# Mutating a minibinder against a phytanoyl-CoA dioxygenase family protein

The target was a phytanoyl-CoA dioxygenase family protein from Poribacteria bacterium.

Target sequence: MLQIPAFKRRSRMPTENLSETINPYVTQMREEGWCVLEDVIPADIVNSVREEVETSEADYNAFSKDNGRWERNVISFMPNFASHLANERLLAVIRELLGPQVRISQTEYKIRPPHYQLVRAYHSDFPYDLNQKWHITQPFPTAVIGITTLWMLTDFTTENGGTWIVPKSHVDLRNPRGKEDGIGDRNPLAGEMQAVGSAGSVLIMDSRIWHSNAENPSDGRRTAVVVRYAPWWLNLELFGVNTATIPGETYDKFPDDVKLLYEHRAEDREPALWV

Starting binder sequence: MKKFEIDDDFAKILELPPEELKEFIRNVDSIEFGVKFGNYLKKNYEGDEEKLKKVFREVFDLAKEELPKREQTKILSVLILILGEEKIEELLKE

The predicted pose of the binder on its target:
Amino acid sequence: MLQIPAFKRRSRMPTENLSETINPYVTQMREEGWCVLEDVIPADIVNSVREEVETSEADYNAFSKDNGRWERNVISFMPNFASHLANERLLAVIRELLGPQVRISQTEYKIRPPHYQLVRAYHSDFPYDLNQKWHITQPFPTAVIGITTLWMLTDFTTENGGTWIVPKSHVDLRNPRGKEDGIGDRNPLAGEMQAVGSAGSVLIMDSRIWHSNAENPSDGRRTAVVVRYAPWWLNLELFGVNTATIPGETYDKFPDDVKLLYEHRAEDREPALWV
Amino acid sequence: MKKFEIDDDFAKILELPPEELKEFIRNVDSIEFGVKFGNYLKKNYEGDEEKLKKVFREVFDLAKEELPKREQTKILSVLILILGEEKIEELLKE
């Protein structure tokens, strides 16, 4: 028998002052489906965090350097980055949208070299892929089911590959990749913009928002880490997502508040539904 | 037993004696079971809270007995997507 109400609330609710501080971001998330939260990684250390990511020993064979470097399940190789995953302001925004018990489902990095070319590849992360396999009728009763964050380890600009987004598309039930929806995922879309921000900022997206990788025509590298936050109840095997086990040695080194985000993936643990 | 003809097949599955239903639950894909069960509940009992809860408890309590927690979370994840978090929290009480 599951005991649900009180002890599902493992995390702190925001204080009154913190709630006022994040309220503009939560409002923008609800209205637009995205926002940029500044200074999540302090400016004076963001370069050392970026260097950790860029020099990590993760497996490089997932993509060629012609497509930029993209690696998955990399948190074990980035302990200095990991310490920021439970940033108080960031989690307050995410918890207002997903509820108090959130988990990290995926951590990966994407490095765009100078002069990196690509065409648009518009998509949403959830729930459109789910419905292609399981045919569950939208809209789902629970509106927000995932939050995708892009951690800007270099500046994101319109000239170096800031992510394309279509504001307000998080409430559009059409699928950019679905031929029957008449959108077309390879072309510019009406209302598109690039998300921009200084190094240390985090782009926060409702997982439903239409977004695309962007080319990097500039002379510099663009470095990002992608971290997906999910509510406690969402089992990501529904999406075929590889949620590789985090080695116990790595997990034991996380700060306590970061451990809470990953406990469902730690070696020798079952995924917690209600604990 | 991994067919998608859910309404007729799933209703017949619910008519099995409890020991046979437990065996079915142990042997089918938990995500597929969750989709069929959730769709069945929504189609047949949406708006009838008493029957919805009764059928949910009769079936899910067997899944709790037979499946490790990881497999239970697959079923619940799908049920929440189909019926909503608030509804499933209510159904899990008692």

All structures here were computed, and every verdict on binding is a prediction drawn from a modelled interface, not a measurement.

## Design 1: E94D

For binding to the target, E94D was predicted to be beneficial. It shortened the binder's last residue, in a loop, while keeping its negative charge. Neither side chain had a lasting contact with the target, so the contacts did not explain the gain. The mutation was carried forward.

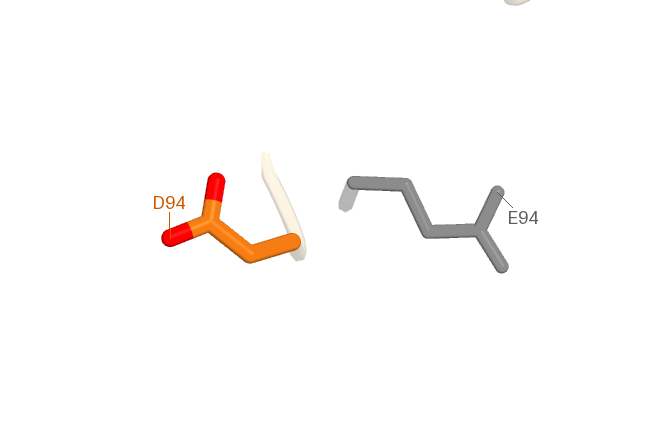
E94D, with the old side chain in gray and the new in orange; target residues, blue in close-ups, are too distant to appear here. Only one of the repeated predictions is pictured each time, with dashes for its possible hydrogen bonds; the text goes by what most predictions agree on, which may be fewer bonds.

## Design 2: K69E

K69E lowered predicted affinity relative to the best design so far. In binder helix 5, K69 had grazed target E270 and P271, whereas glutamate found no steady partner. The binder shifted, gaining hydrogen bonds to target T137 and P139 but losing contacts with F140 and T142. Repulsion from target E270 may have contributed. K69 stayed.

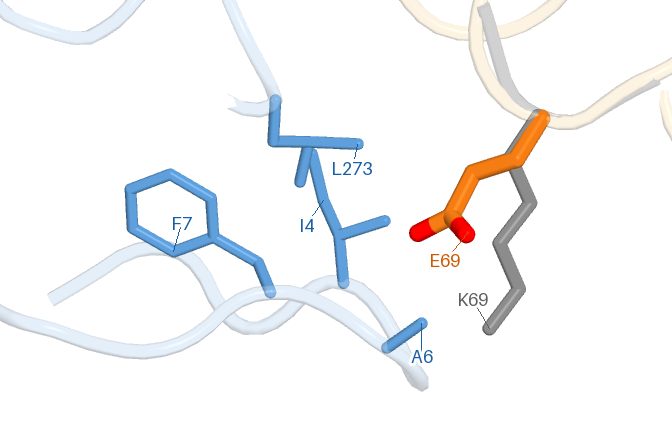
K69E with target I4, A6, F7 and L273, the old binder superimposed on the new pose.

## Design 3: L83I+L92Q

With L83I+L92Q, the binder likely ranked below the best design so far. Binder position 83, in helix 5, only brushed target P141 with either side chain. In helix 6, L92 had no stable target contact, while Q92 lay against target M1. These contacts offered no clear reason for the decline, and both mutations were dropped.

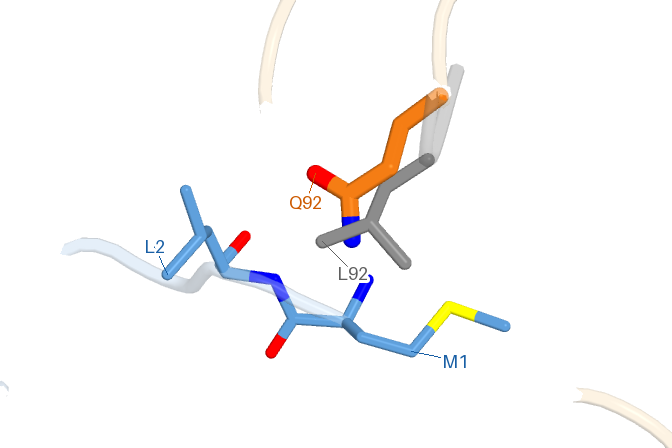
L92Q with target M1 and L2, the old binder superimposed on the new pose.

## Design 4: K74I+G84Y

For modelled binding, K74I+G84Y was detrimental. Binder K74, in helix 5, had formed a salt bridge with target E237; isoleucine instead rested against target N235. The binder's loop residue G84 had skimmed target P141 and T142, but tyrosine held no contact, and the pose moved. The lost charge pair was a plausible cause, although replacing a flexible glycine could also have hurt. Neither mutation was kept.

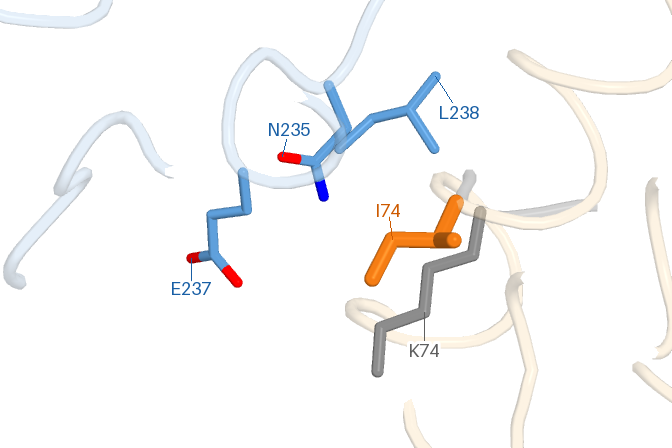
K74I with target N235, E237 and L238.

## Design 5: T73L+S77W

T73L+S77W brought a large decline in predicted affinity from the best design so far. In binder helix 5, T73 had hydrogen-bonded to target N235, and S77 to the backbone of target W233 and N235. The mutant could not be placed reliably on the target. Replacing two small hydroxyl-bearing residues with bulky ones probably removed these bonds and crowded the site. The pair was rejected.

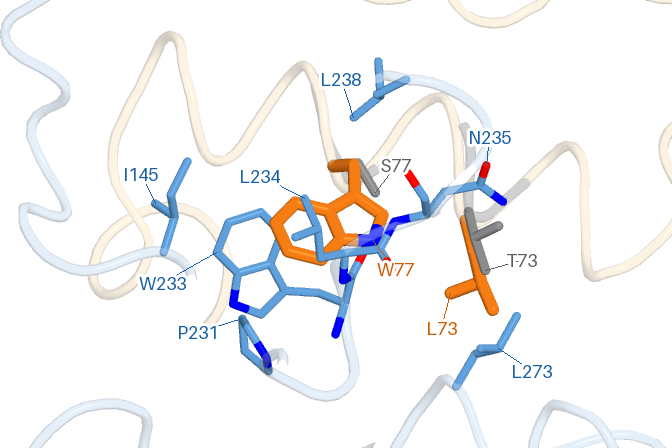
T73L+S77W overlaid on the earlier pose, with target residues including W233, N235 and L273.

## Design 6: V78F

With V78F, the binder was predicted to rank far below the best design so far. Valine, in helix 5, had touched target I136, and phenylalanine reached L130 and L238 as well. Binder E85 gained contacts with target W232 but lost its backbone hydrogen bond to target T142. The ring may have disturbed the helix's fit despite touching more of the target. V78 was retained.

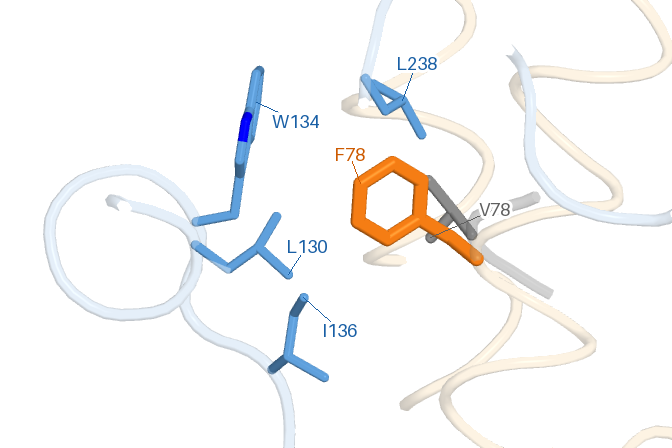
V78F among target L130, W134, I136 and L238.

## Design 7: I31L+E85I

I31L+E85I was beneficial for computed binding. In binder helix 3, leucine kept isoleucine's packing against target W134 and L238 and added N235 and E237. In helix 6, E85 had contacted target T142 and W233, whereas I85 lay against target F7 and W232 in a shifted pose. A nonpolar residue may have suited this aromatic neighborhood better than a charged one, but neither mutation could be credited alone. Both were carried forward.

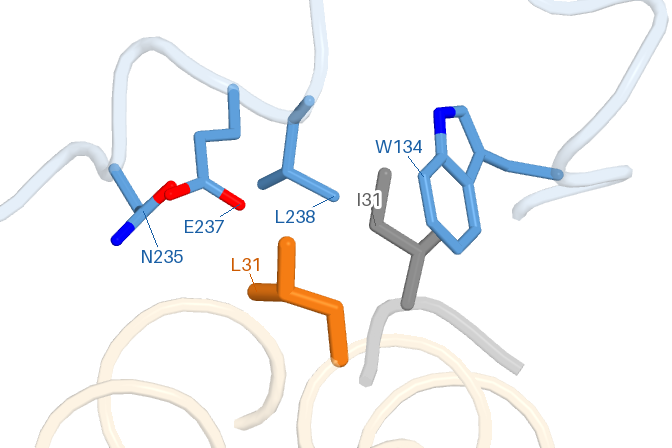
I31L with target W134, N235, E237 and L238.

## Design 8: N39E+T73S

Predicted affinity with N39E+T73S showed no real departure from the best design so far. In binder helix 3, E39 preserved asparagine's hydrogen bonds to target T137, lost one to the H135 backbone and added packing on I136. In helix 5, S73 gave up threonine's bond to the target L273 backbone and loosened its contact with W274. The effects may have been small or offsetting, and the pair was not adopted.

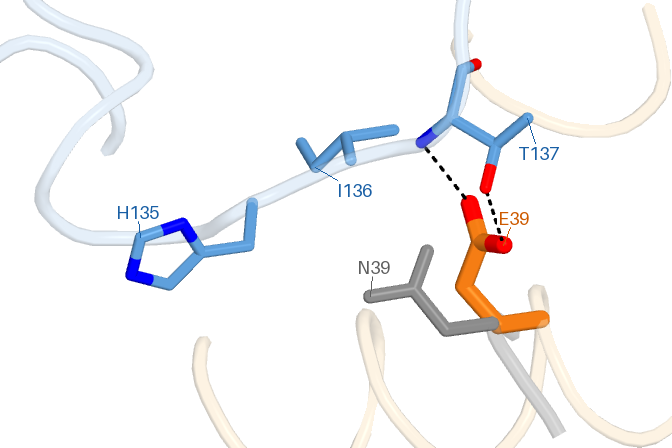
N39E beside target H135, I136 and T137.

## Design 9: T73I+D94E

With T73I+D94E, the binder likely fell below the best design so far. Binder I73 still met target W274 but lacked the hydroxyl for threonine's bond to the target L273 backbone. Binder position 94 remained without a steady contact. Because D94E reversed an earlier gain, the missing bond could not take all the blame. Both mutations were discarded.

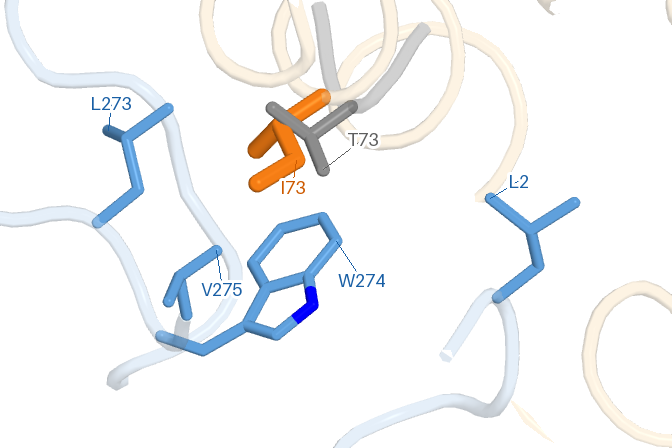
T73I with target L2, L273, W274 and V275.

## Design 10: T73S+I80V

For binding to the target, T73S+I80V was computed to be beneficial. Both helix 5 side chains became smaller, and the binder repositioned. S73 hydrogen-bonded to target N235 instead of L273 and stayed against W274, while V80 kept target W233 but released W274. Binder R70 gained a salt bridge to target E237 and a backbone hydrogen bond to N235, and binder F60 reached target W274, although binder L31 and V78 lost some packing.

T73S had brought no gain alongside N39E, which suggested that V80, alone or with S73, let the helix settle better. Both mutations were carried forward.

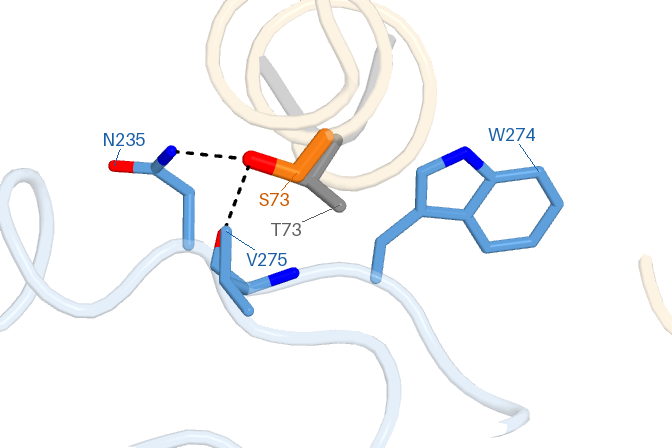
T73S with target N235, W274 and V275, the old binder superimposed on the new pose.

## Design 11: K3R+S77V

K3R+S77V caused a steep drop in predicted affinity from the best design so far. Binder position 3, in a loop, had no regular target contact before or after. In helix 5, V77 packed against target W233 and F239 but could not reproduce serine's hydrogen bonds to the W233 and N235 backbone. Together with design 5, this suggested that those backbone groups needed a small polar partner. Neither mutation was kept.

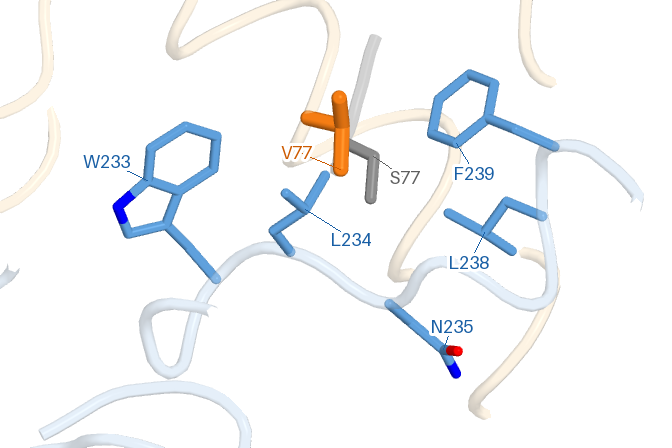
S77V with target W233, L234, N235, L238 and F239.

## Design 12: L31N+R70K

With L31N+R70K, the binder was expected to rank below the best design so far. In helix 3, N31 still touched target W134 and L238, but offered these hydrophobic residues a polar amide. In helix 5, K70 kept the salt bridge to target E237 while losing arginine's packing there and the backbone hydrogen bond to N235. This design alone could not separate the two effects, and it was set aside.

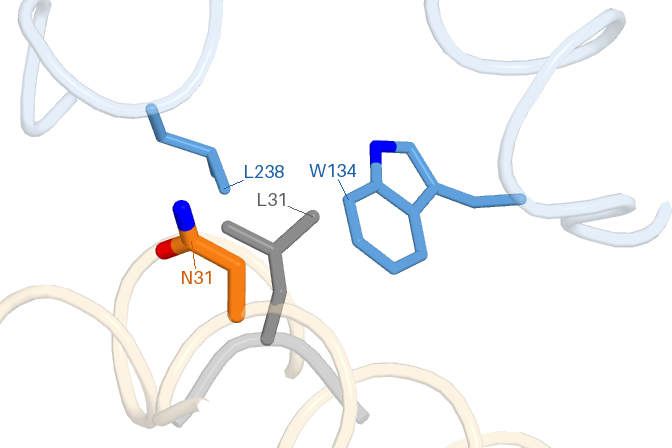
L31N with target W134 and L238.

## Design 13: I6L+V78F

I6L+V78F was detrimental to predicted binding. Binder loop position 6 had no persistent target contact with either residue. F78 extended valine's contact with target I136 to W134 and L238. Binder N39 gained hydrogen bonds, but binder L81 lost target I136 and F140, and binder I85 lost its backbone bond to target T142. As in design 6, the ring seemed to gain contacts at its neighbors' expense. Both mutations were dropped.

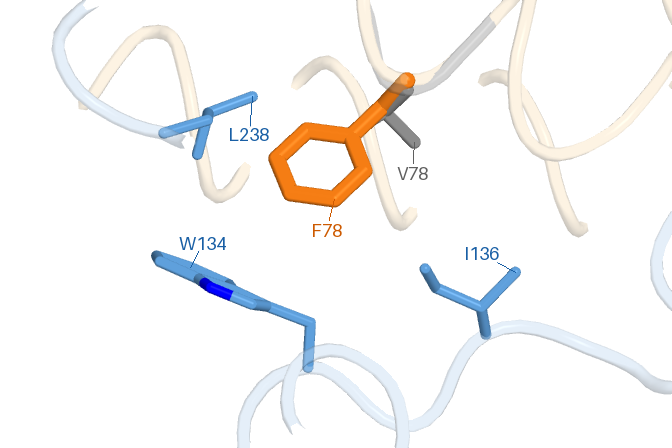
V78F with target W134, I136 and L238.

## Design 14: R70K

R70K alone left predicted affinity about level with the best design so far. Lysine retained both the packing and the salt bridge with target E237, as suited another long, positive side chain. The backbone hydrogen bond to target N235 disappeared at no evident cost. The binder kept R70.

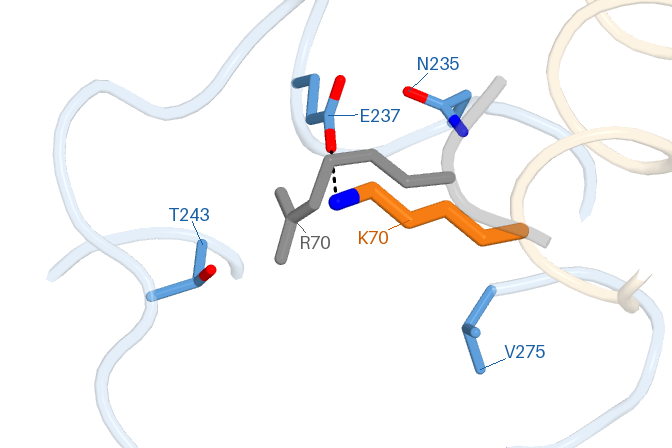
R70K with target N235, E237, T243 and V275.

## Design 15: L31N

With L31N alone, the binder likely ranked below the best design so far. Asparagine touched target W134 and L238, as leucine had, so the loss probably reflected chemistry: an amide pressed against a hydrophobic patch sheds water with little compensation. Read with design 14, this pointed to L31N as the main liability in design 12. L31 stayed.

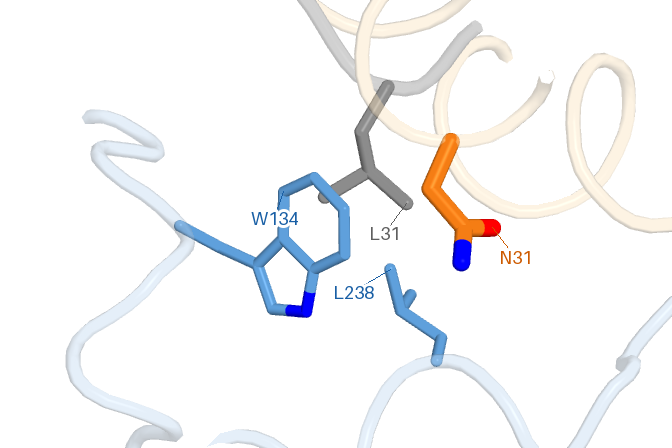
L31N against target W134 and L238.

## Design 16: V80I+E89L

For modelled binding, V80I+E89L was detrimental. Binder position 80 lay against target W233 either way, and in helix 6, L89 packed against target W232, which glutamate had only grazed. However, binder F60, L76 and V78 lost contact with target W274, W232 and I136, respectively. The larger I80 may have undone the fit reached in design 10, though E89L could have contributed. The pair was rejected.

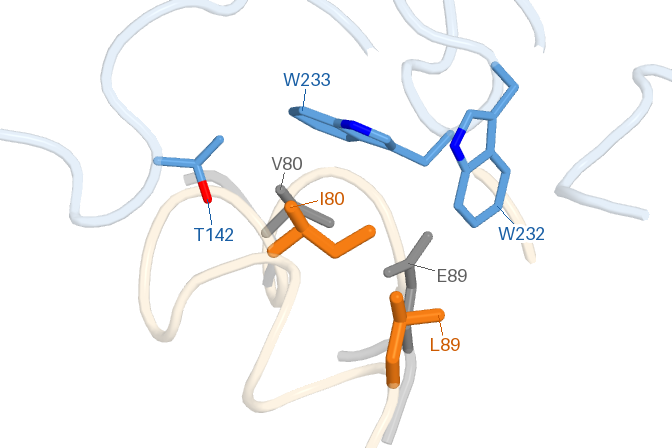
V80I+E89L with target T142, W232 and W233.

## Design 17: R70V+I82L

With R70V+I82L, predicted affinity stayed close to that of the best design so far. In binder helix 5, V70 lost the salt bridge and packing with target E237 but kept the backbone hydrogen bond to N235. Further along the helix, I82 had brushed target I136 and P141, and L82 brushed only P141. The salt bridge appeared dispensable, unless I82L compensated for it. Neither mutation was adopted.

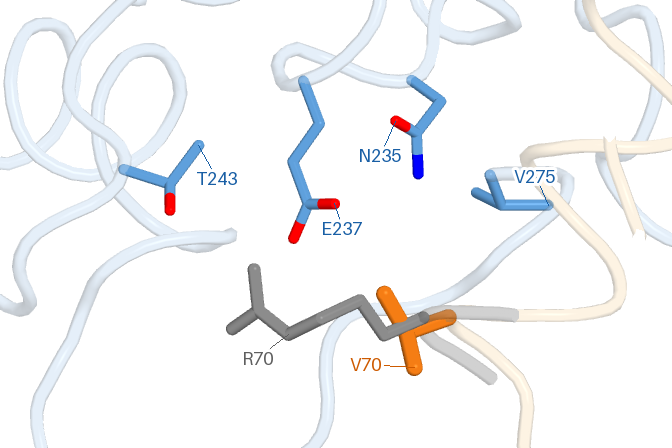
R70V with target N235, E237, T243 and V275.

## What the predictions favored

The best design overall was design 10, which carried I31L+T73S+I80V+E85I+E94D. It had a confidently modelled interface and was predicted to bind far better than the starting binder.

Final binder sequence: MKKFEIDDDFAKILELPPEELKEFIRNVDSLEFGVKFGNYLKKNYEGDEEKLKKVFREVFDLAKEELPKREQSKILSVLVLILGIEKIEELLKD

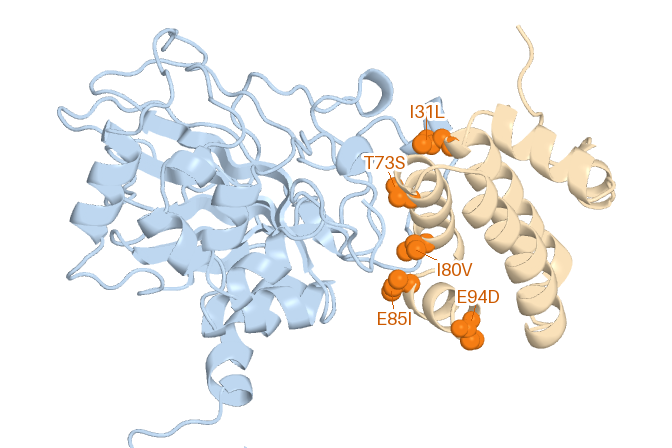
The final complex, with the target in pale blue, the binder in pale orange and the side chains that differ from the start as orange spheres.

Binder helix 5 carried most of the interface, and at its center the predictions favored small side chains. Binder S77 hydrogen-bonded to the backbone of target W233 and N235, and binder S73 to target N235. Compact valines at binder positions 78 and 80 met target I136 and W233, respectively, although the preferences at 73, 77 and 80 rested on paired mutations.

Around this center, the favored binder offered hydrophobic residues. Its L31 and V35 covered target W134, its L76 and I85 met target W232 and W233, its L81 lay among target I136, F140, I145 and W233, and its F60 touched target W274. Of the binder's two salt bridges to target E237, that from K74 seemed more worth preserving, since position 70 tolerated lysine and, alongside I82L, valine. Aspartate was favored at binder position 94 for reasons the contacts did not reveal.

The predictions argued against phenylalanine at binder position 78, asparagine at 31, glutamate at 69, and hydrophobic replacements for the hydroxyl-bearing residues at 73 and 77. They favored a snug, chemically matched fit over side chains that merely touched more of the target.